Designing a nanobody against a phage CSD domain-containing protein

The target is a CSD domain-containing protein from an uncultured Caudovirales phage: MSDLEVYSGEVVWFHVEYGYGFITWQKDGVDQPDMFAHFSDIVLEGFKLLKAGQQVTFSLGTNNEGRPKATDIRIVG

The starting nanobody, numbered sequentially along its chain: QVQLQESGGGLVQAGGSLRLSCAASGSIYIIRQMGWYRQAPGKQREFVAISSRSGGYSAGSVKGRFTISRDNAKNTVYLQMNSLEPEDTAVYYCNVPDPRGFYWGQGTQVTVSA

Modelled complex:
């Protein structure tokens, strides 16, 4: 867990075969750069994927190259 | 398929500036994010900066020295590199994540001499 704060966002798109996508989100009501999402960070039983339009929660982290990414991604509802 | 054309690299003395450009073509989707990575000889590729529709983010190692911007009408991202240091020497790669792939440019060499 790389950040204790939890944010809400909406999935823009998710590439099922390569297992990544992007989430739009705001911090304190201010739009943020799209957040990178990787399948390995999705908290879900079974196949880990997202779909455009899904509402999610997540925390902030970085991948092994230093790119900002979502962690502990959970589908709301 | 998305095609990426980088330009603007070259040789510069420490303390100098360069401006990199990357133009994207061939996308059938709105390009939401464009970015830059770099790879120095013998090192792993590292993230440099991204520009999204609602702002951008730069790696801590270049924050304050590099500024990323984009022209959405031209699908072109720019990296303004100021106060260059020898440690910034690398091939700089443009990157566009797209619903059909994670596309890369061919790279442009930046060399910073002492």
């Amino acid at each position: 867990m790389s950040d204790l704060e939890v944010y809400s966002g909406e999935v823009v798109w998710f590439h099922v075969e390569y297992g990544y996508g992007f989430i739009t989100w705001q911090k304190d009501g201010v739009d943020q750069p799209d957040m990178f999402a990787h399948f390995s960070d999705i908290v879900l039983e079974g196949f880990k994927l997202l779909k455009a339009g899904q509402q999610v929660t997540f925390s902030l982290g970085t991948n092994n190259e230093g790119r900002p990414k979502a962690t502990d991604i959970r589908i709301v509802g | 398929q998305v095609q990426l054309q980088e330009s603007g690299g070259g040789l510069v003395q420490a303390g100098g500036s360069l401006r990199l450009s990357c133009a994207a073509s061939g996308s059938i989707y709105i390009i939401r994010q464009m970015g830059w990575y770099r790879q120095a000889p013998g090192k792993q590729r590292e993230f440099v900066a991204i520009s999204s529709r609602s702002g951008g983010y730069s790696a801590g190692s270049v924050k304050g020295r590099f500024t990323i911007s984009r022209d959405n009408a031209k699908n072109t991202v720019y990296l303004q590199m100021n106060s260059l240091e020898p440690e910034d020497t690398a091939v700089y790669y443009c990157n566009v994540p797209d619903p059909r792939g994670f596309y890369w440019g061919q790279g442009t060499q930046v060399t910073v001499s002492a």

Every structure and binding outcome here is a computed prediction, not a measurement.

Trial 1. The swap D98V falls in the binder's CDR3 loop, where the backbone of D98 hydrogen-bonds to target Y20. Summed up in two words, the prediction for D98V is much worse. The variant has no reliable placement on the target, so the starting design remains the parent, our running best. Since the bond involves the backbone, valine may act by changing the loop's shape.

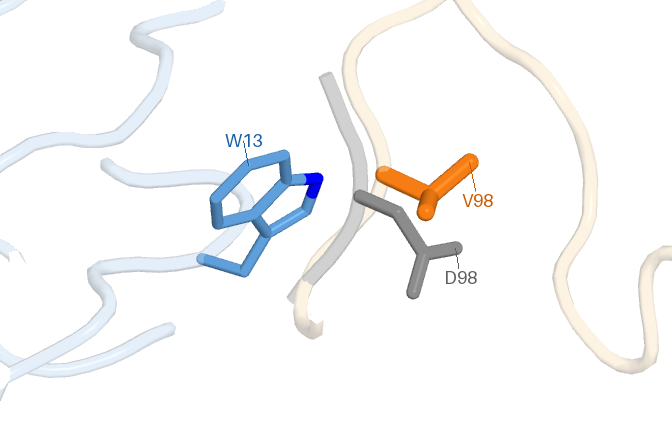
D98V near target W13, with the old side chain gray, the new one orange and the target residue blue. Here and below, any dashes link polar atoms that lie close in one sampled model; the discussion ignores those that don't recur across predictions.

Trial 2. R100S shortens a CDR3 residue that only grazes target H15 and Y18. When introduced into this binder, R100S improves predicted binding, and the variant becomes the parent. Serine just brushes target H15. The contacts do not explain the gain, though a long, charged side chain that touches so little may be dispensable.

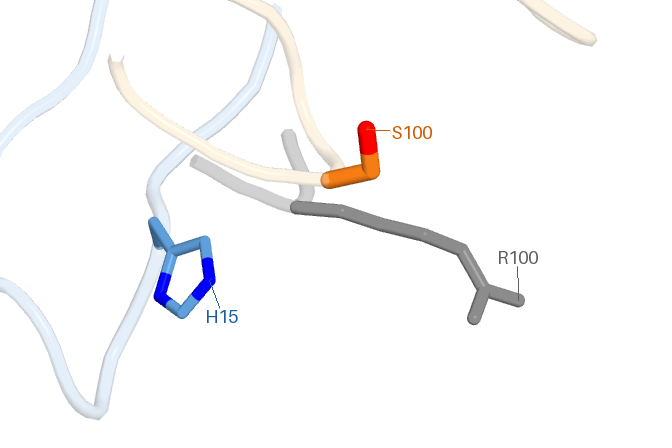
R100S beside target H15.

Trial 3. Q33N in CDR1 comes with S54T and G55A in CDR2. Binder Q33 rests on target F22 and hydrogen-bonds to target R67 and the D34 backbone; binder S54 lies against target D31, and G55 grazes target P33. Put simply, these swaps are expected to make the binder stick more tightly, and all three pass into the parent.

N33 packs against target D34 and hydrogen-bonds to both its side chain and its backbone. T54 only skims target D31, while A55 meets target Q32 and binder I50 now reaches target P33. Hydrogen bonds are lost from binder S52 to target D34, and from binder D98 and G101 to target Y20. The shorter amide may suit target D34 better, but no swap can be credited alone.

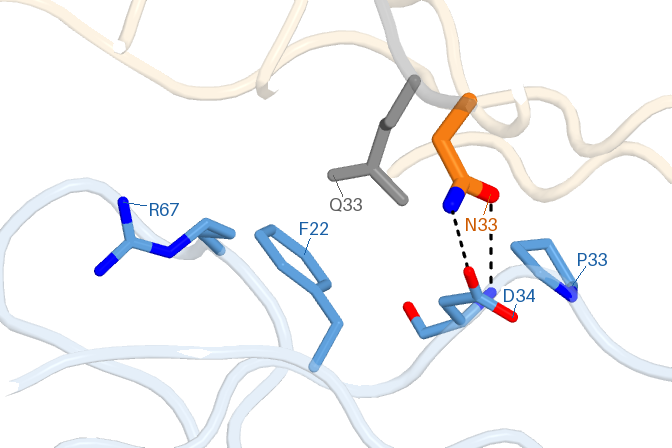
Q33N among target F22, P33, D34 and R67.

Trial 4. T54H, A55F and Y57M alter CDR2, where T54 skims target D31, A55 meets target Q32 and Y57 rests on target P68. With these swaps, the modelled complex seems far more loosely bound, and the parent stays. No dependable arrangement emerges. Crowding by the new rings or loss of the tyrosine could each be responsible.

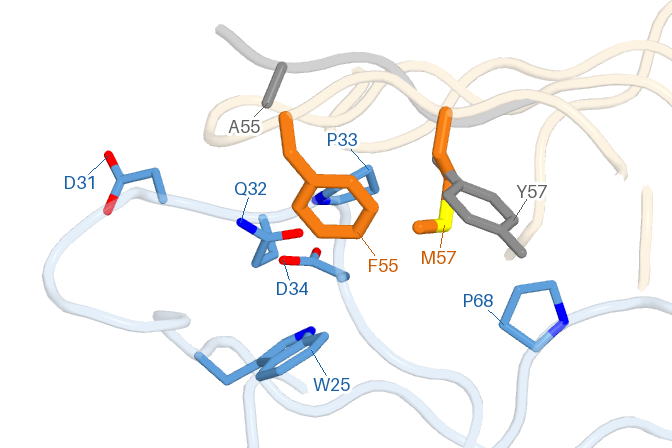
A55F and Y57M overlaid on the parent's pose, with target W25, D31, Q32, P33, D34 and P68.

Trial 5. Here R32E joins D98S and F102L. Binder R32, in CDR1, lies against target V12 and forms a salt bridge with target D34; D98 grazes target W13 and Y20, and F102 packs against that same tyrosine. All told, the variant is predicted to bind much more weakly and is dropped. Its contacts cannot be assigned with confidence. Repulsion between E32 and target D34 is plausible, but the other swaps may contribute.

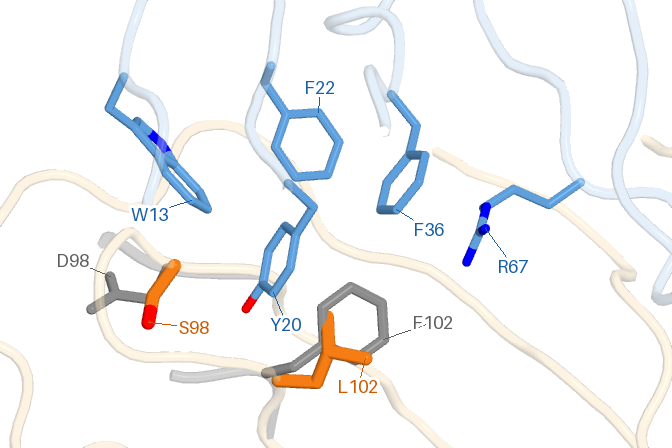
F102L and D98S overlaid on the parent's pose, with target W13, Y20, F22, F36 and R67.

Trial 6. N33Y puts an aromatic ring in place of the small amide that hydrogen-bonds to target D34. For predicted binding, N33Y is strongly detrimental, so the parent keeps N33. The variant finds no convincing fit, perhaps because tyrosine is too large to reproduce those bonds.

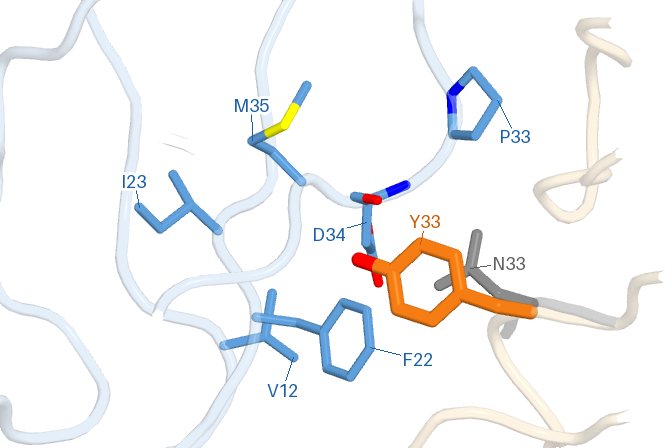
N33Y overlaid on the parent's pose, with target V12, F22, I23, P33, D34 and M35.

Trial 7. R32Y changes only the arginine that touches target V12 and pairs with target D34. In brief, the computed verdict on R32Y is far worse, and the parent stands. There is no trustworthy complex to inspect. A ring might cover a valine, but it offers aspartate no positive charge, which probably matters here.

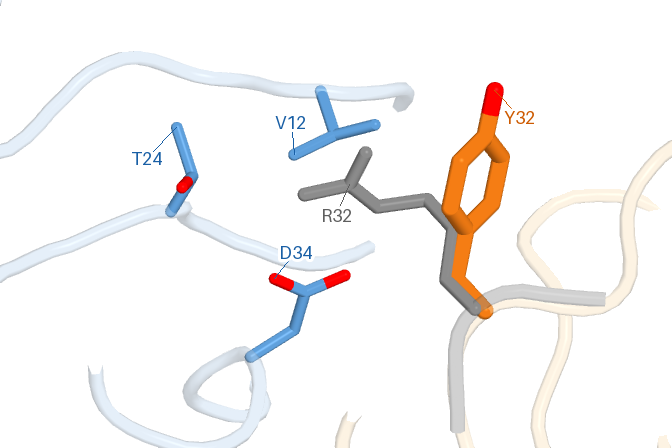
R32Y overlaid on the parent's pose, with target V12, T24 and D34.

Trial 8. N33E replaces the neutral partner of target D34 with a longer, acidic side chain. Introduced into this binder, N33E severely impairs predicted binding and is not kept. E33 forms a salt bridge with target R67 but gives up the bonds to target D34. The two acids likely avoid each other, and the new salt bridge apparently cannot repay what is lost.

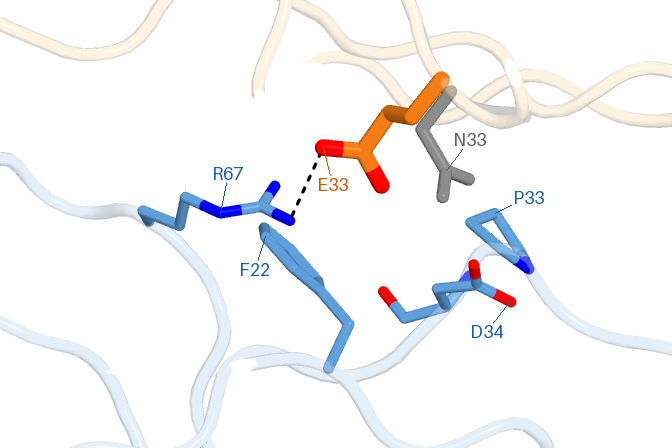
N33E among target F22, P33, D34 and R67.

Trial 9. R32F places a hydrophobic ring where arginine contacts target V12 and D34. Simply put, R32F is predicted to make the binder stick far less tightly, so R32 stays. The binder's placement becomes uncertain. As with tyrosine, the missing salt bridge is the likely cause.

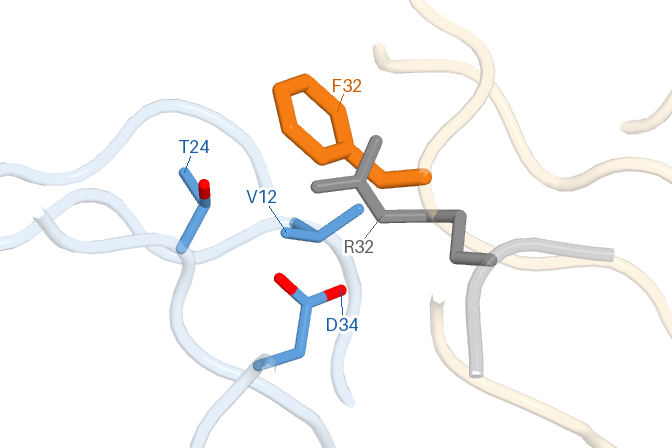
R32F beside target V12, T24 and D34.

Trial 10. F102D exchanges the CDR3 ring lying against target Y20 for a short acid. With F102D, the computed complex seems much more loosely bound, and the parent is unchanged. D102 makes no lasting contact, and the binder sits differently on the target. This suggests that packing between the two rings helps hold its orientation.

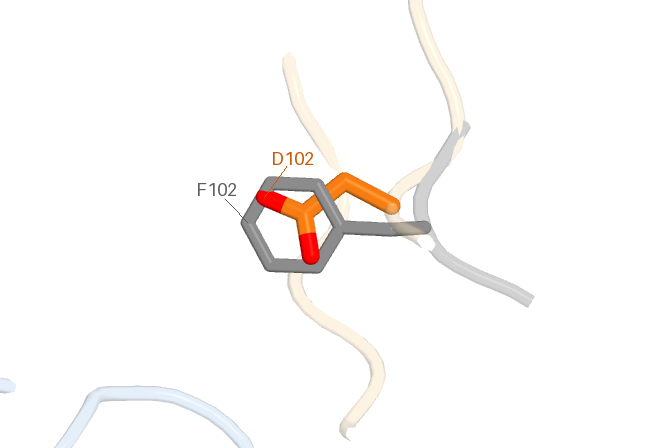
F102D with the parent overlaid on the variant's pose and no target residue near enough to draw.

Trial 11. Y57H puts a smaller, more polar ring where CDR2 rests on target P68. Overall, the Y57H variant is expected to bind far more weakly and is set aside. Its position on the target is unresolved. Aromatic faces pack well against proline, and histidine may supply too little of that surface.

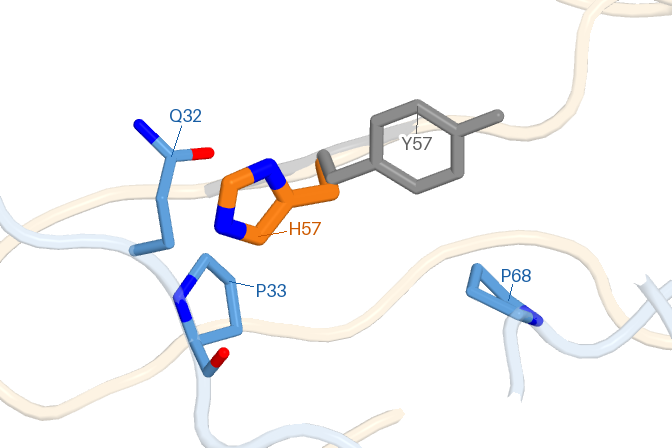
Y57H overlaid on the parent's pose, with target Q32, P33 and P68.

Trial 12. N33M trades the amide bonded to target D34 for a flexible, nonpolar chain. For modelled binding, N33M is highly detrimental, and the parent holds. No clear binding mode appears. Tyrosine, glutamate and methionine all fare badly here, which suggests a need for both short reach and suitable hydrogen bonding.

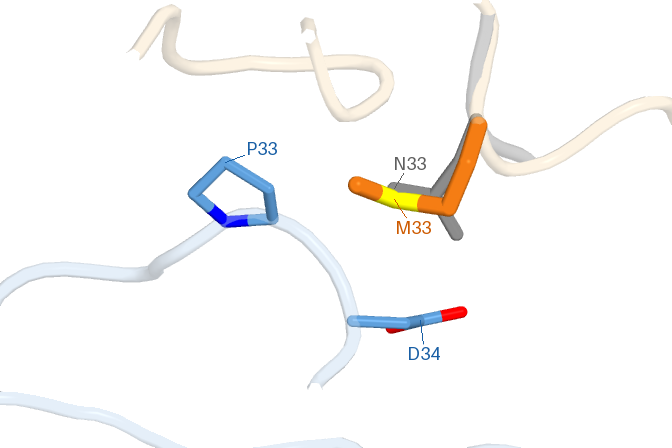
N33M overlaid on the parent's pose, with target P33 and D34.

Trial 13. S52L enlarges a CDR2 residue that sits against target P33. In short, the prediction for S52L is much worse, so serine stays. The variant cannot be placed reliably. Leucine could suit a proline chemically, but there may be no room for it.

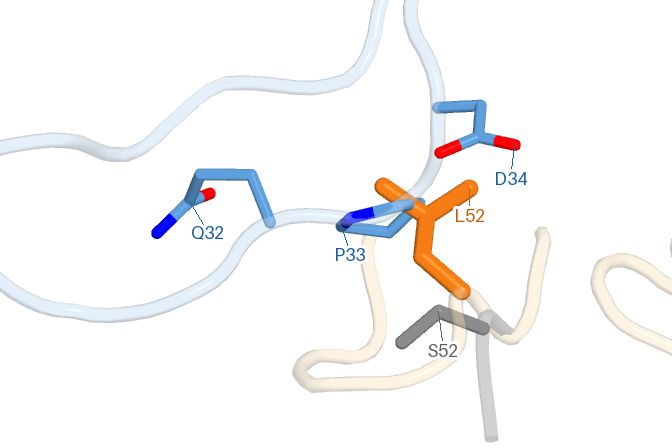
S52L overlaid on the parent's pose, with target Q32, P33 and D34.

Trial 14. P99E, G101Q and F102N make CDR3 more polar. In the parent, P99 rests on target W13, while G101 brushes target Y20 and F102 packs against it. When introduced together, these swaps impair predicted binding, and none is kept. The binder shifts: E99 still lies on target W13, but Q101 has no persistent contact and N102 only grazes target Y20. Lost aromatic packing would agree with F102D, although the three effects cannot be separated.

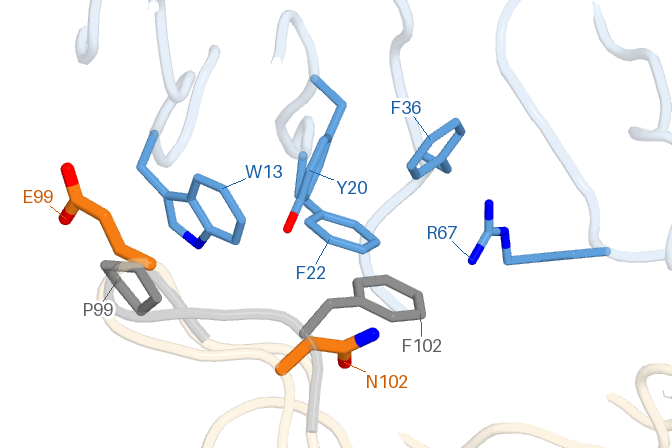
P99E and F102N among target W13, Y20, F22, F36 and R67.

Trial 15. A55Y, D98L and F102G span two loops. Binder A55 meets target Q32, D98 skims target W13 and Y20, and F102 leans on target Y20. Put simply, the trio is expected to make the binder stick much less tightly, and the parent remains. The binder adopts another orientation, in which Y55 brushes target D34, L98 brushes target G53 and G102 has no regular partner. Removing the F102 ring may again contribute.

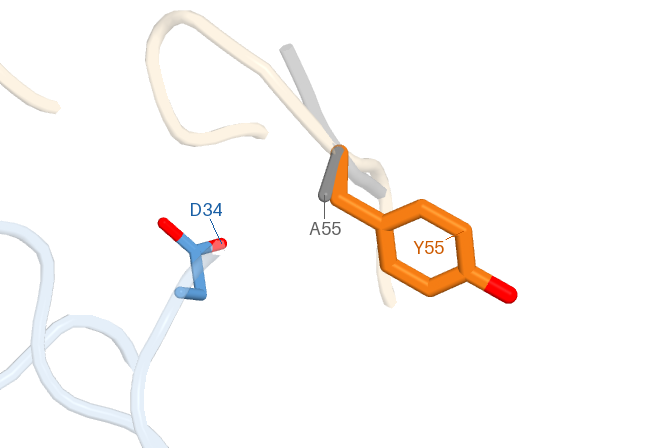
A55Y near target D34, with the parent overlaid on the variant's pose.

Trial 16. G56T adds a side chain to a CDR2 glycine in faint contact with target P33. With G56T, the modelled complex seems more tightly bound, and this variant becomes the parent. T56 touches target P33 just as lightly, so contacts do not explain the gain. Threonine may help by limiting the loop's flexibility.

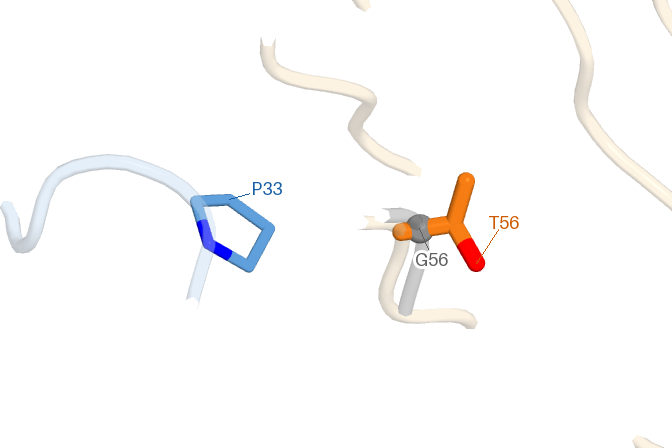
G56T beside target P33.

Trial 17. S58Y enlarges a CDR2 residue with no consistent target contact. All told, the S58Y variant is computed to bind much more weakly than the new parent and is discarded. It has no well-defined placement, leaving the cause open. One possibility is that the ring disturbs its own loop, including neighbouring Y57.

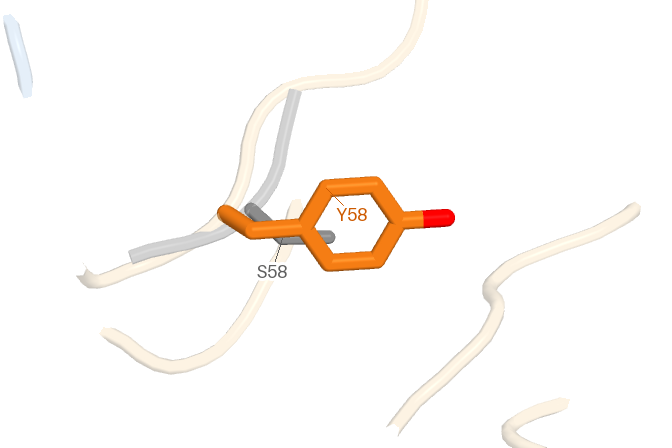
S58Y overlaid on the parent's pose, with no target residue near enough to draw.

Trial 18. R32Y returns, now in the parent carrying T56, where arginine still contacts target V12 and D34. For predicted binding, R32Y is again strongly detrimental, and it is not kept. Once more no credible fit emerges, suggesting that the CDR2 change does not relieve the need for the salt bridge.

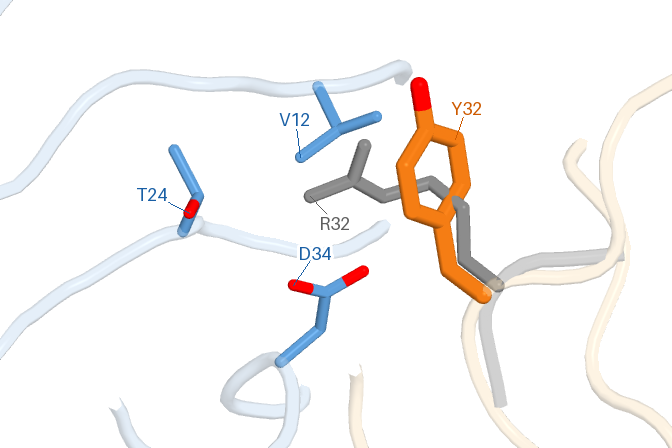
R32Y overlaid on the parent's pose, beside target V12, T24 and D34.

The best design comes from trial 16 and carries Q33N, S54T, G55A, G56T and R100S. It is predicted to bind far better than the start, although confidence in its interface is only moderate.

Its sequence: QVQLQESGGGLVQAGGSLRLSCAASGSIYIIRNMGWYRQAPGKQREFVAISSRTATYSAGSVKGRFTISRDNAKNTVYLQMNSLEPEDTAVYYCNVPDPSGFYWGQGTQVTVSA

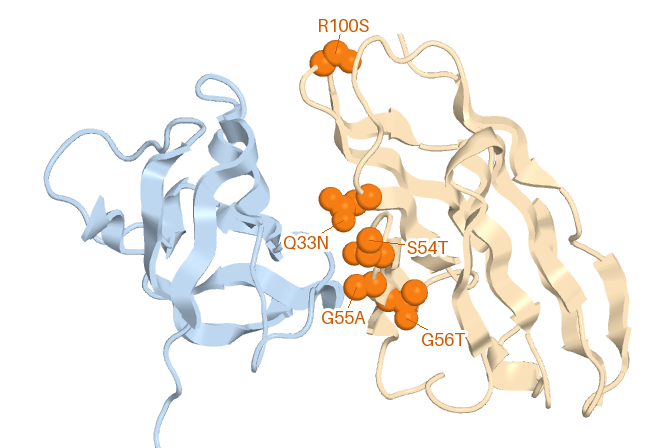
The whole final complex, with the target pale blue, the binder pale orange and side chains that differ from the start as orange spheres.

What does this target want from a binder? The predictions favor two CDR1 partners for target D34: a positive arginine at binder position 32, which also covers target V12, and a short, hydrogen-bonding asparagine at 33. In CDR2 they favor I50 and the small S52 and A55 against target P33, with A55 also meeting target Q32. Threonine is preferred to glycine at binder position 56, and tyrosine at 57 spans target P33 and P68.

In CDR3, the favored design sets rings against the target's aromatic residues: binder P97 on F22, P99 on W13 and F102 on Y20, with serine preferred to arginine at 100. Framework residues Y37, R45 and F47 hold the target stretch from E65 to P68 through packing, hydrogen bonds and a salt bridge from R45 to target E65, though no trial tests them.

The predictions argue against removing the positive charge at binder position 32, putting a bulky, acidic or nonpolar residue at 33, adding bulk at 52 or 58, and using histidine at 57 or valine at 98. They also favor keeping the phenylalanine ring at 102, since every variant without it fares worse.